# Side-chain changes in a minibinder against a Succinatimonas oxidoreductase

The binder covered a surface of loops and helices, mixing basic and hydrophobic side chains, on a short-chain dehydrogenase/reductase family oxidoreductase from Succinatimonas. All structures and effects on binding were computed rather than measured.

Target sequence: MDKKLAVIVGVGPLLGKHLGLEFASLGFDVVLIARNEVSLKRFKQEFDERKYNAYIYTADCSDFLSLDKTFDLIVKEHGIPNVFIYNTGITTADPQHLTSTDLERHFRVDTAAAYHLSAKLINDPRFKAIHGTLLFTGGGLATAPSAQYLPLSMDKAALRAMAYALNESLKKDGIYVGTVTVCDVIGKNSYYAPENIARDFYKLYETRSQVEIVH

Starting binder, 67 residues: VTDEENAELDLIVEEIAKEVIKNKKEGKMTPEKRALSQAVQSQQINGDGEYSPEQKEVLKKALEILK

A model of the two together, with the target as the first chain:
């Protein structure tokens, strides 16, 4: 039985790490990608303690040339992922004087890099051959935008639109695309357990039917 | 922040998540704690472990309040 591979871009201590833990617990090898090597080494130790196969790589999603080098190395060393998860965004609050350059900088990381890496997989015939899966971490800002997070709000809306469009256009290739919209929904549950959200990603991978789960 | 501070903040974020669960189970989630939890988790759910100096201070304060 071939070992399934999950590649996760954007691994922090909550959702990103728990995405790795969820898929690893279900028999996947996992590749964890983040900007901070010290954090990645600490996360890998948690996987090692559980006897999970986890591999760590650093990358900066704003630098597409270096991102390509790292991603190509991952594919060379570990093969084509069965599931690719893009879980990155610039989540800092807006500066007092927001510029159009800020919007461009945000969009590159929040949305464009997700497509950039997805396109590399979409154009690789091995990804179609294994009926690959692309998953994107959405946010409640996509449908409940905030003045304090203007570019992030725009970019989560764009990411959501991209997930819907790719879900439709890639059906003919047998590639599944889904998104989990993680909501900070006013007046509802004020806490989201990252392990519960991670289970939603696996549900999308497993069922391959709905384009969006709203958590 | 430095790489070392970044790793320390990862641990603080994990502790905040545990304190929120504990407060919710014990029925101790005040409106202040709920608002703080939402702000912290919303910013950290799909981040890549990067923290600004401003976020460092916010996260440390949040943990203090939630405990």
């Amino acid at each position: 039985m071939d070992k399934k591979l999950a590649v996760i871009v954007g691994v922090g201590p909550l959702l990103g790490k728990h995405l790795g833990l969820e898929f690893a617990s279900l028999g996947f090898d996992v590749v964890l990608i983040a900007r901070n090597e010290v954090s990645l080494k600490r996360f890998k130790q948690e996987f090692d303690e559980r006897k999970y196969n986890a591999y760590i790589y650093t990358a900066d999603c704003s630098d597409f040339l270096s991102l390509d080098k790292t991603f190509d190395l991952i594919v060379k060393e570990h093969g084509i992922p069965n599931v690719f998860i893009y879980n990155t965004g610039i989540t800092t609050a807006d500066p007092q004087h927001l510029t159009s350059t800020d919007l461009e900088r945000h969009f590159r990381v929040d949305t464009a890099a997700a497509y950039h890496l997805s396109a590399k997989l979409i154009n690789d015939p091995r990804f179609k051959a294994i009926h690959g899966t692309l998953l994107f971490t959405g946010g409640g800002l996509a449908t409940a935008p905030s003045a304090q997070y203007l570019p992030l709000s725009m970019d989560k809306a764009a990411l959501r639109a991209m997930a819907y469009a790719l879900n439709e256009s890639l059906k003919k290739d047998g590639i599944y695309v889904g998104t989990v919209t993680v909501c900070d929904v006013i007046g509802k549950n004020s806490y989201y357990a990252p392990e519960n959200i991670a289970r939603d990603f696996y549900k999308l991978y497993e069922t391959r039917s709905q384009v969006e789960i709203v958590h | 922040v430095t790489d070392e501070e970044n790793a320390e903040l990862d641990l603080i974020v994990e502790e905040i998540a545990k304190e929120v669960i504990k407060n919710k189970k014990e029925g101790k989630m005040t409106p202040e704690k709920r608002a703080l939890s939402q702000a912290v988790q919303s910013q950290q759910i799909n981040g890549d472990g990067e923290y600004s100096p401003e976020q460092k201070e916010v996260l440390k304060k949040a943990l203090e309040i939630l405990k």

Helix 1 of the binder lay across target P13, L14 and V38, presenting acidic side chains to target K17 and R42. The loop after helix 2 met target R35. Each variant was built on and compared with the reference, the best design up to that point.

1. A17Q and Q38I replaced an alanine that grazed target L14 and a glutamine with no lasting contact. The variant was predicted to engage the target less strongly than the starting design, which remained the reference. Q17 met target P194 and I38 met target K188, but the binder shifted and E50 lost its packing against target R35, possibly outweighing these additions.

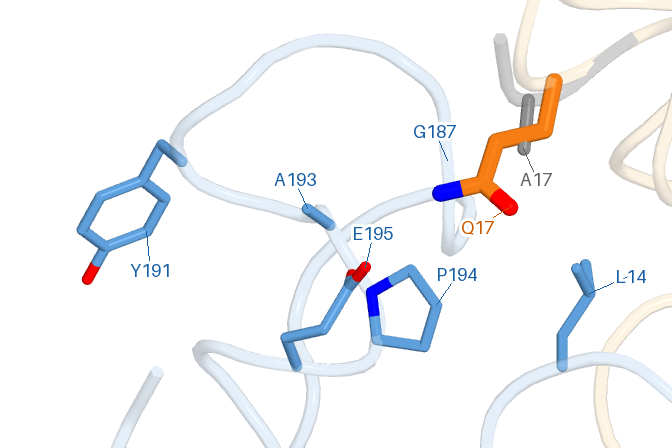
A17Q near target L14 and P194, with the old side chain gray, the new one orange and target residues blue. Dashes in these pictures mark polar contacts in a single prediction; a bond that most other predictions lack is treated as absent in the text.

2. D3E and D10K altered helix 1, where D3 brushed target N36 and V38, while D10 lay against target P13, hydrogen-bonded to S39 and paired with R42. Predicted recognition deteriorated sharply, and both changes were dropped. The binder could not be placed reliably. Lysine beside target R42 may have been repelled, although its effect was not isolated.

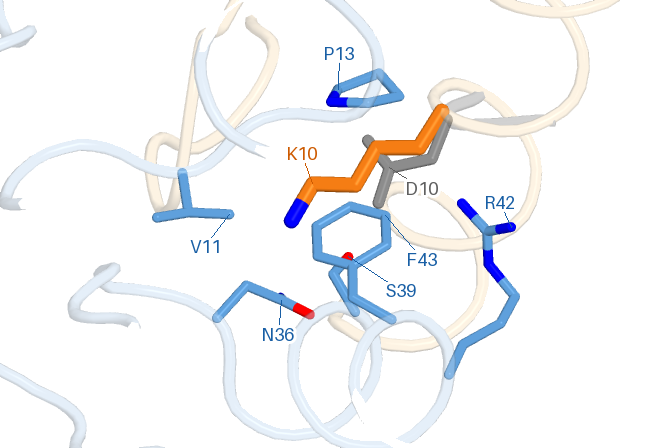
D10K overlaid on the reference pose, near target P13, S39 and R42.

3. S42E and Q44F, in helix 2, replaced a serine without a steady partner and a glutamine that skimmed target L14. In predicted binding, the advantage went to the variant, which became the reference. E42 only grazed target Y149 and V185, and F44 held no stable contact. The gain may have come from a shift in pose, which brought binder D10, E14 and I21 against target F43, L14 and A193, respectively, while E14 left target P13.

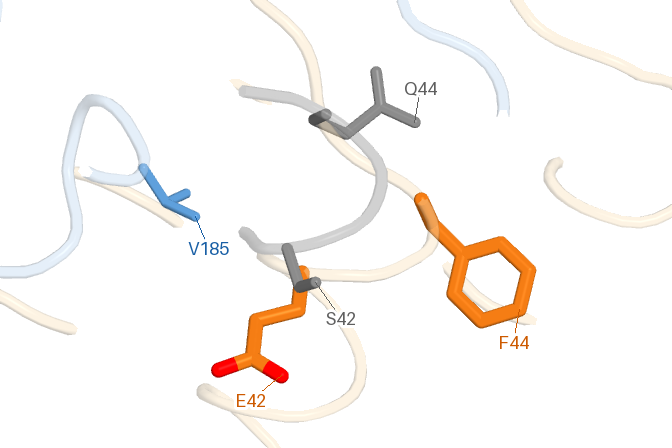
S42E and Q44F with target V185, the earlier binder overlaid on the new pose.

4. E8K and D10I replaced a glutamate at the fringe of target R42 and the aspartate contacting target P13, F43 and S39. The predicted outcome was a large loss of affinity, and the reference stood. No dependable pose emerged. Isoleucine could not hydrogen-bond to target S39, and lysine added positive charge near target R42; either may have contributed.

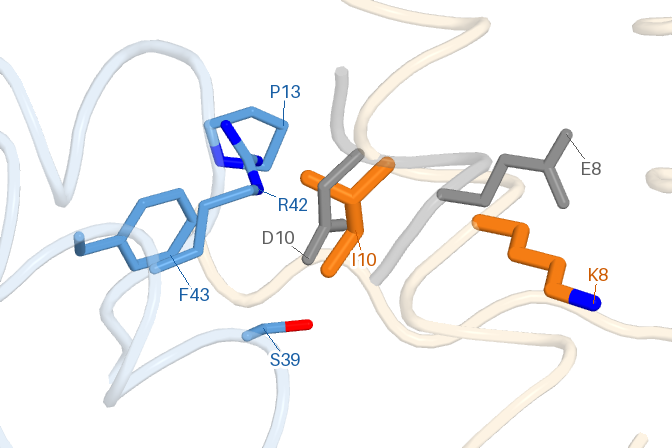
D10I and E8K with target P13, S39, R42 and F43.

5. E14I and K24H both fell in helix 1. E14 had rested on target L14, formed a salt bridge with K17 and hydrogen-bonded to H18, while K24 had bonded to the backbone of target K188. The expected effect on affinity was strongly detrimental, and neither change was kept. Placement became uncertain, plausibly because polar anchors were disturbed at two separate sites.

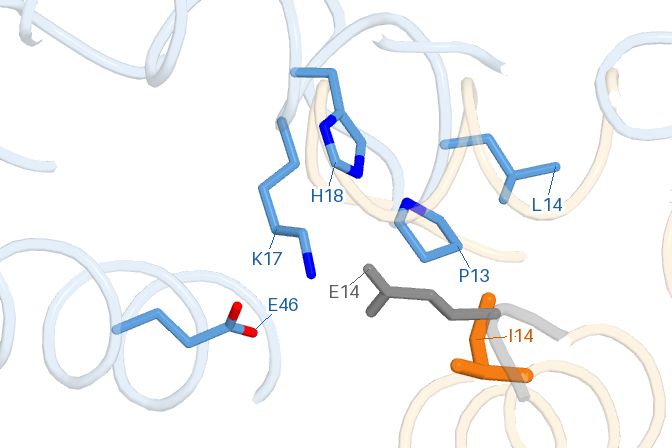
E14I overlaid on the reference pose, near target L14, K17 and H18.

6. D3T replaced an aspartate that leaned on target N36 and hydrogen-bonded to it through the binder's backbone. Predicted affinity came out far behind the reference, which was retained. There was no reliable pose, and the contacts did not explain the loss, since threonine offers the same backbone groups.

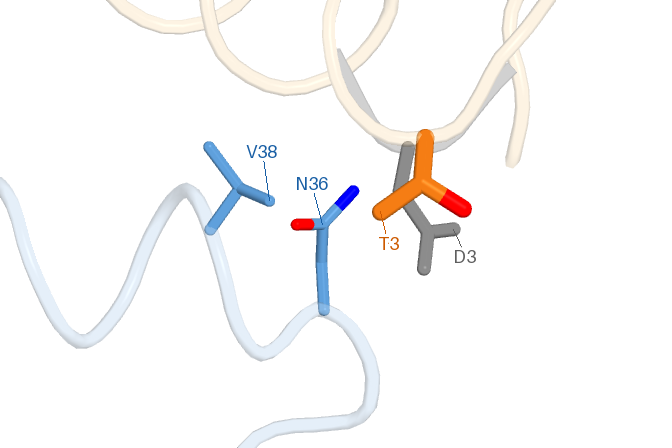
D3T beside target N36 and V38.

7. A7L and Q41L replaced an alanine nestled against target V38, S39 and R42 and a glutamine hydrogen-bonded to the backbone of target G187. The variant was modelled as engaging the target far less strongly and was discarded. Its position was unresolved. Leucine may have been too bulky at position 7, and its side chain could not hydrogen-bond at position 41.

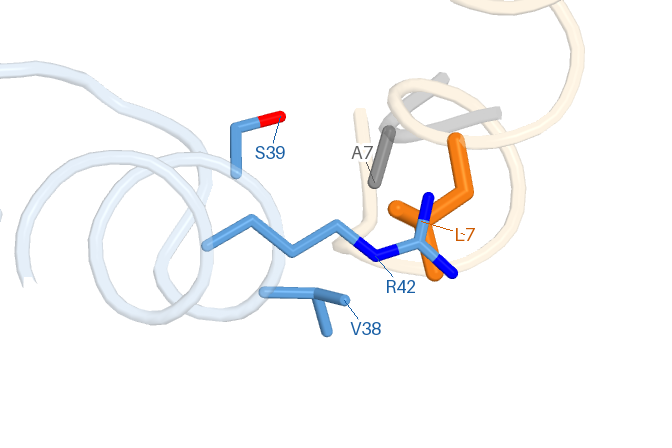
A7L overlaid on the reference pose, near target V38, S39 and R42.

8. K24Y and Q41L changed the side chains that bonded to the target backbone at K188 and G187, respectively. Computed recognition deteriorated greatly, leaving the reference in place. No trustworthy complex resulted. Loss of hydrogen bonds to this target loop was a plausible cause, but neither change was tested alone.

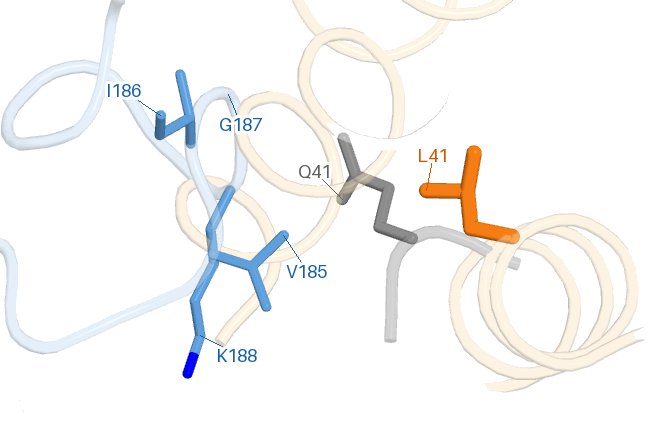
Q41L overlaid on the reference pose, near target V185, G187 and K188.

9. I45T and D48E replaced a helix 2 isoleucine that now lacked steady contact and a loop aspartate that brushed target G12, G89 and T91. The predicted advantage lay with the variant, and both changes were carried forward. T45 met target V185. E48 settled against target G10 and A34, and engaged R35 through a salt bridge and a hydrogen bond to its backbone. Glutamate's extra methylene probably supplied the reach.

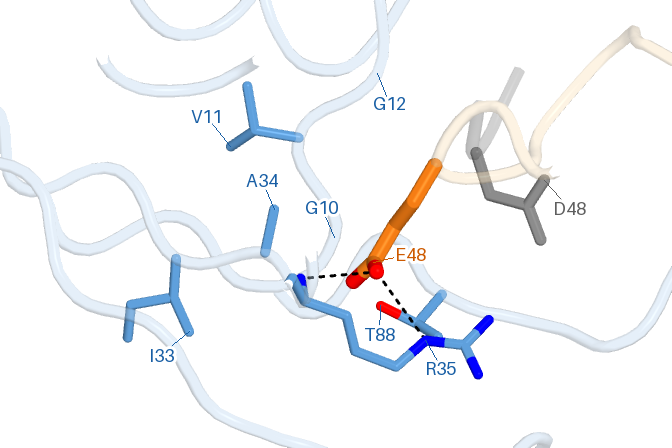
D48E with target G10, A34 and R35.

10. Q38D and E48D changed a glutamine with no persistent contact and the glutamate touching target G10, A34 and R35. The predicted outcome was a loss of affinity, so the reference stayed. D38 found no partner. D48 kept target G10 and the R35 salt bridge but lost A34 and the backbone hydrogen bond, suggesting that charge alone was insufficient.

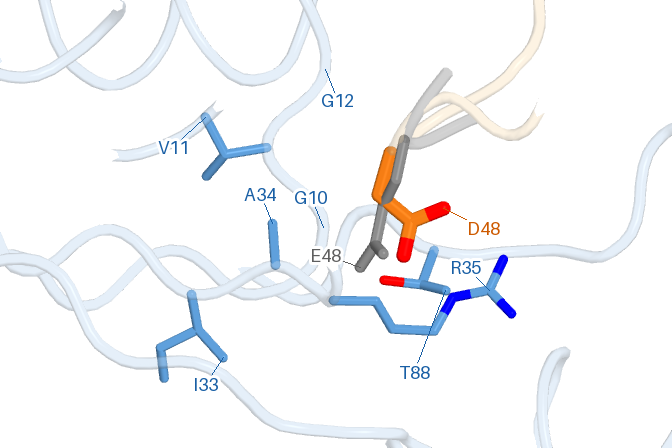
E48D with target G10, I33, A34 and R35.

11. K25D replaced a helix 1 lysine in marginal contact with target S190. The expected effect on affinity was beneficial, and the variant became the reference. D25 hydrogen-bonded to target S190, probably because the short carboxylate was well placed to accept a bond from the serine.

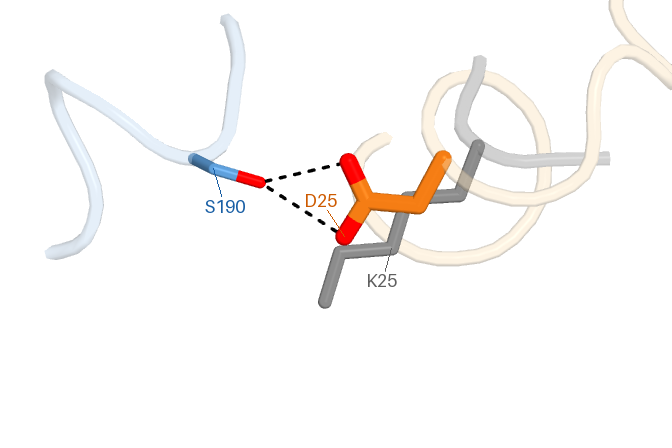
K25D beside target S190.

12. E48D, now alone, shortened the side chain that lay against target G10, A34 and R35. Predicted affinity came out behind the reference, and glutamate was kept. D48 made only glancing contacts, with neither the salt bridge nor the hydrogen bond to target R35. Because charge was unchanged, length was the likely explanation.

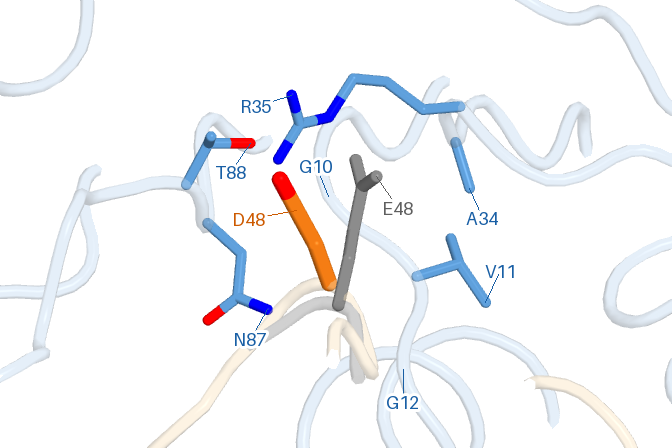
E48D with target G10, G12, R35 and T88.

13. T45I restored isoleucine where threonine lightly touched target T91 and I186. The variant was predicted to engage the target less strongly, so threonine stayed. I45 grazed target T91 and V185, while binder E48 lost its contact with target A34 and both polar links to R35. The larger, nonpolar residue may have acted indirectly by displacing the binder's loop.

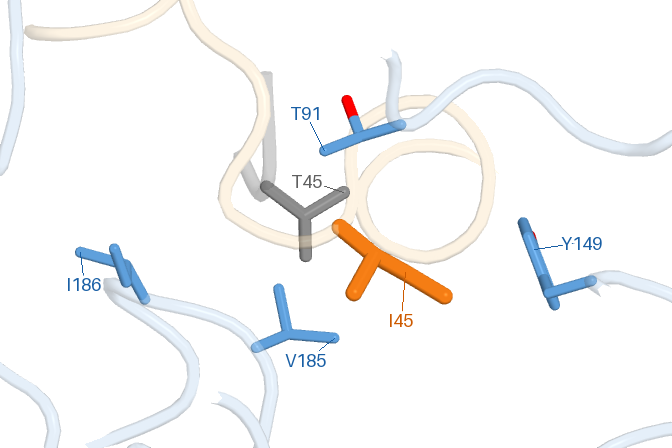
T45I with target T91, Y149, V185 and I186.

14. E48F put an aromatic ring in place of the glutamate bonded to target R35. Modelled recognition deteriorated, and the change was not adopted. F48 lay instead against target N87, T88, G89 and T91. This packing apparently did not compensate for the lost salt bridge and hydrogen bond.

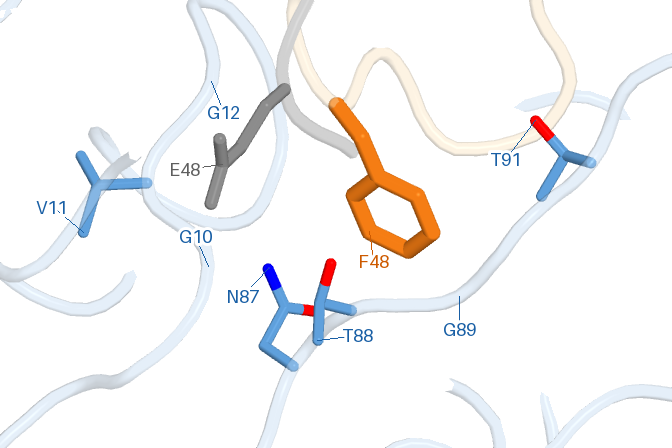
E48F with target N87, T88, G89 and T91.

15. D3Y and T45Q replaced the aspartate on target N36 and V38 and the threonine skirting target T91 and I186. The reference kept the advantage in predicted binding and remained in place. Y3 preserved the old contacts, while Q45 met target V185 and I186 and hydrogen-bonded to the latter's backbone. Binder E48 exchanged its bond to the backbone of target R35 for one made through its own backbone. These contacts did not clearly explain the loss.

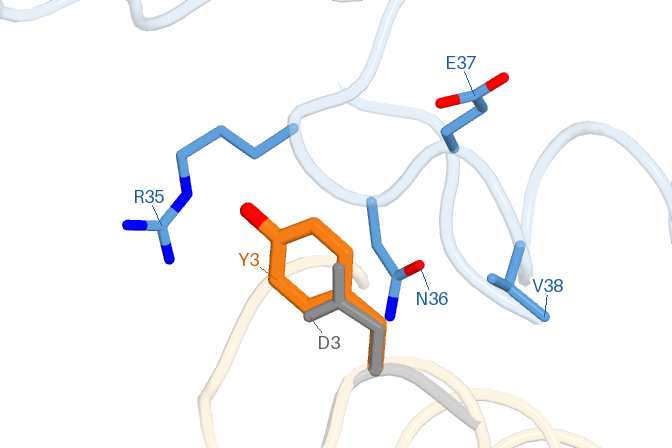
D3Y beside target N36 and V38.

16. E14K reversed the charge of a residue that contacted target L14, K17 and H18 but also sat near the acidic target E46. The predicted outcome was a large loss of affinity, and E14 was retained. The binder had no well-defined placement. Pairing with target K17 and H18 seemingly mattered more than relieving any repulsion from E46.

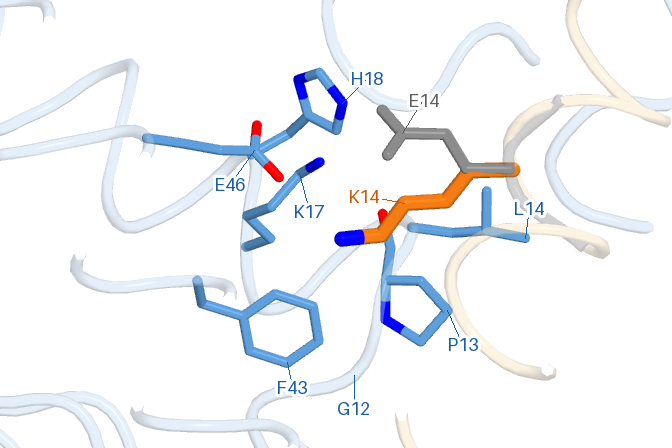
E14K overlaid on the reference pose, near target K17, H18 and E46.

17. D10I and E14I replaced the carboxylates bonded to target S39 and to target K17 and H18, respectively. The expected effect on affinity was severely detrimental, and the reference was unchanged. No credible pose was obtained. Although both positions bordered hydrophobic target residues, nonpolar bulk appeared unable to replace the polar bonds.

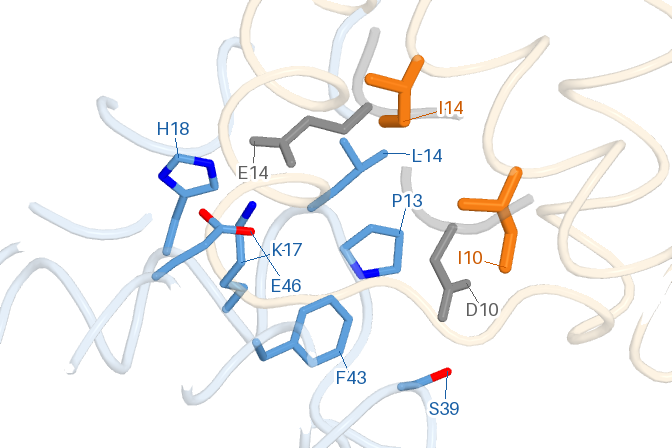
D10I and E14I overlaid on the reference pose, near target K17, H18, S39 and F43.

18. E48L and E50D changed the two loop glutamates that formed salt bridges with target R35. Predicted affinity came out behind the reference, and neither change was kept. D50 maintained its bridge, whereas L48 rested on target G10 and T88 without engaging R35. Position 48 was the likelier cause, given the single changes tested there.

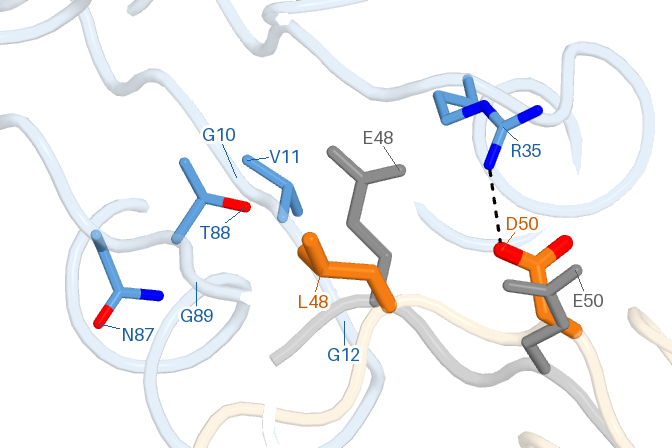
E48L and E50D with target G10, R35 and T88.

The best design was variant 11, which carried K25D, S42E, Q44F, I45T and D48E. Its predicted binding was far better than that of the starting design, and its interface was modelled with confidence.

Final binder: VTDEENAELDLIVEEIAKEVIKNKDEGKMTPEKRALSQAVQEQFTNGEGEYSPEQKEVLKKALEILK

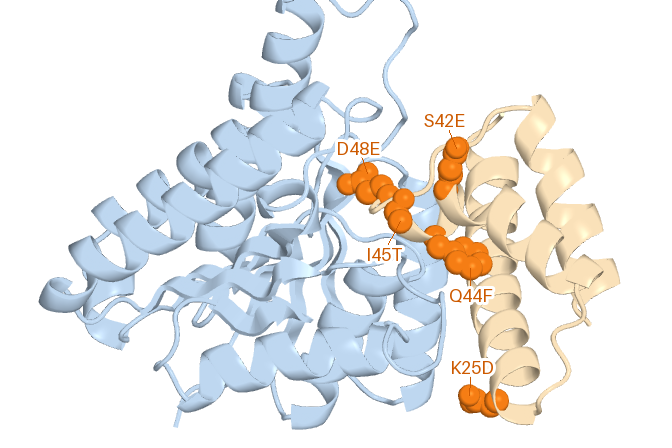
The final complex, with the target pale blue, the binder pale orange and side chains that differ from the start as orange spheres.

Overall, the predictions favored well-placed acidic side chains on the binder: D10 at target S39, E14 at target K17 and H18, D25 at target S190, and E48, accompanied by E50, at target R35. Position 48 appeared to need both charge and reach, since aspartate, phenylalanine and leucine variants all fell behind. Nearby, position 45 did best with the small, polar threonine. Nonpolar contact came from binder A7 at target V38, V13 and F44 at target L14, and I21 on the target loop around N189.

The predictions also favored retaining D3 and avoiding basic or hydrophobic replacements at positions 10 and 14. On the weaker evidence of paired changes, they favored a small side chain at position 7 and keeping the polar K24 and Q41 beside the target loop from V185 to S190.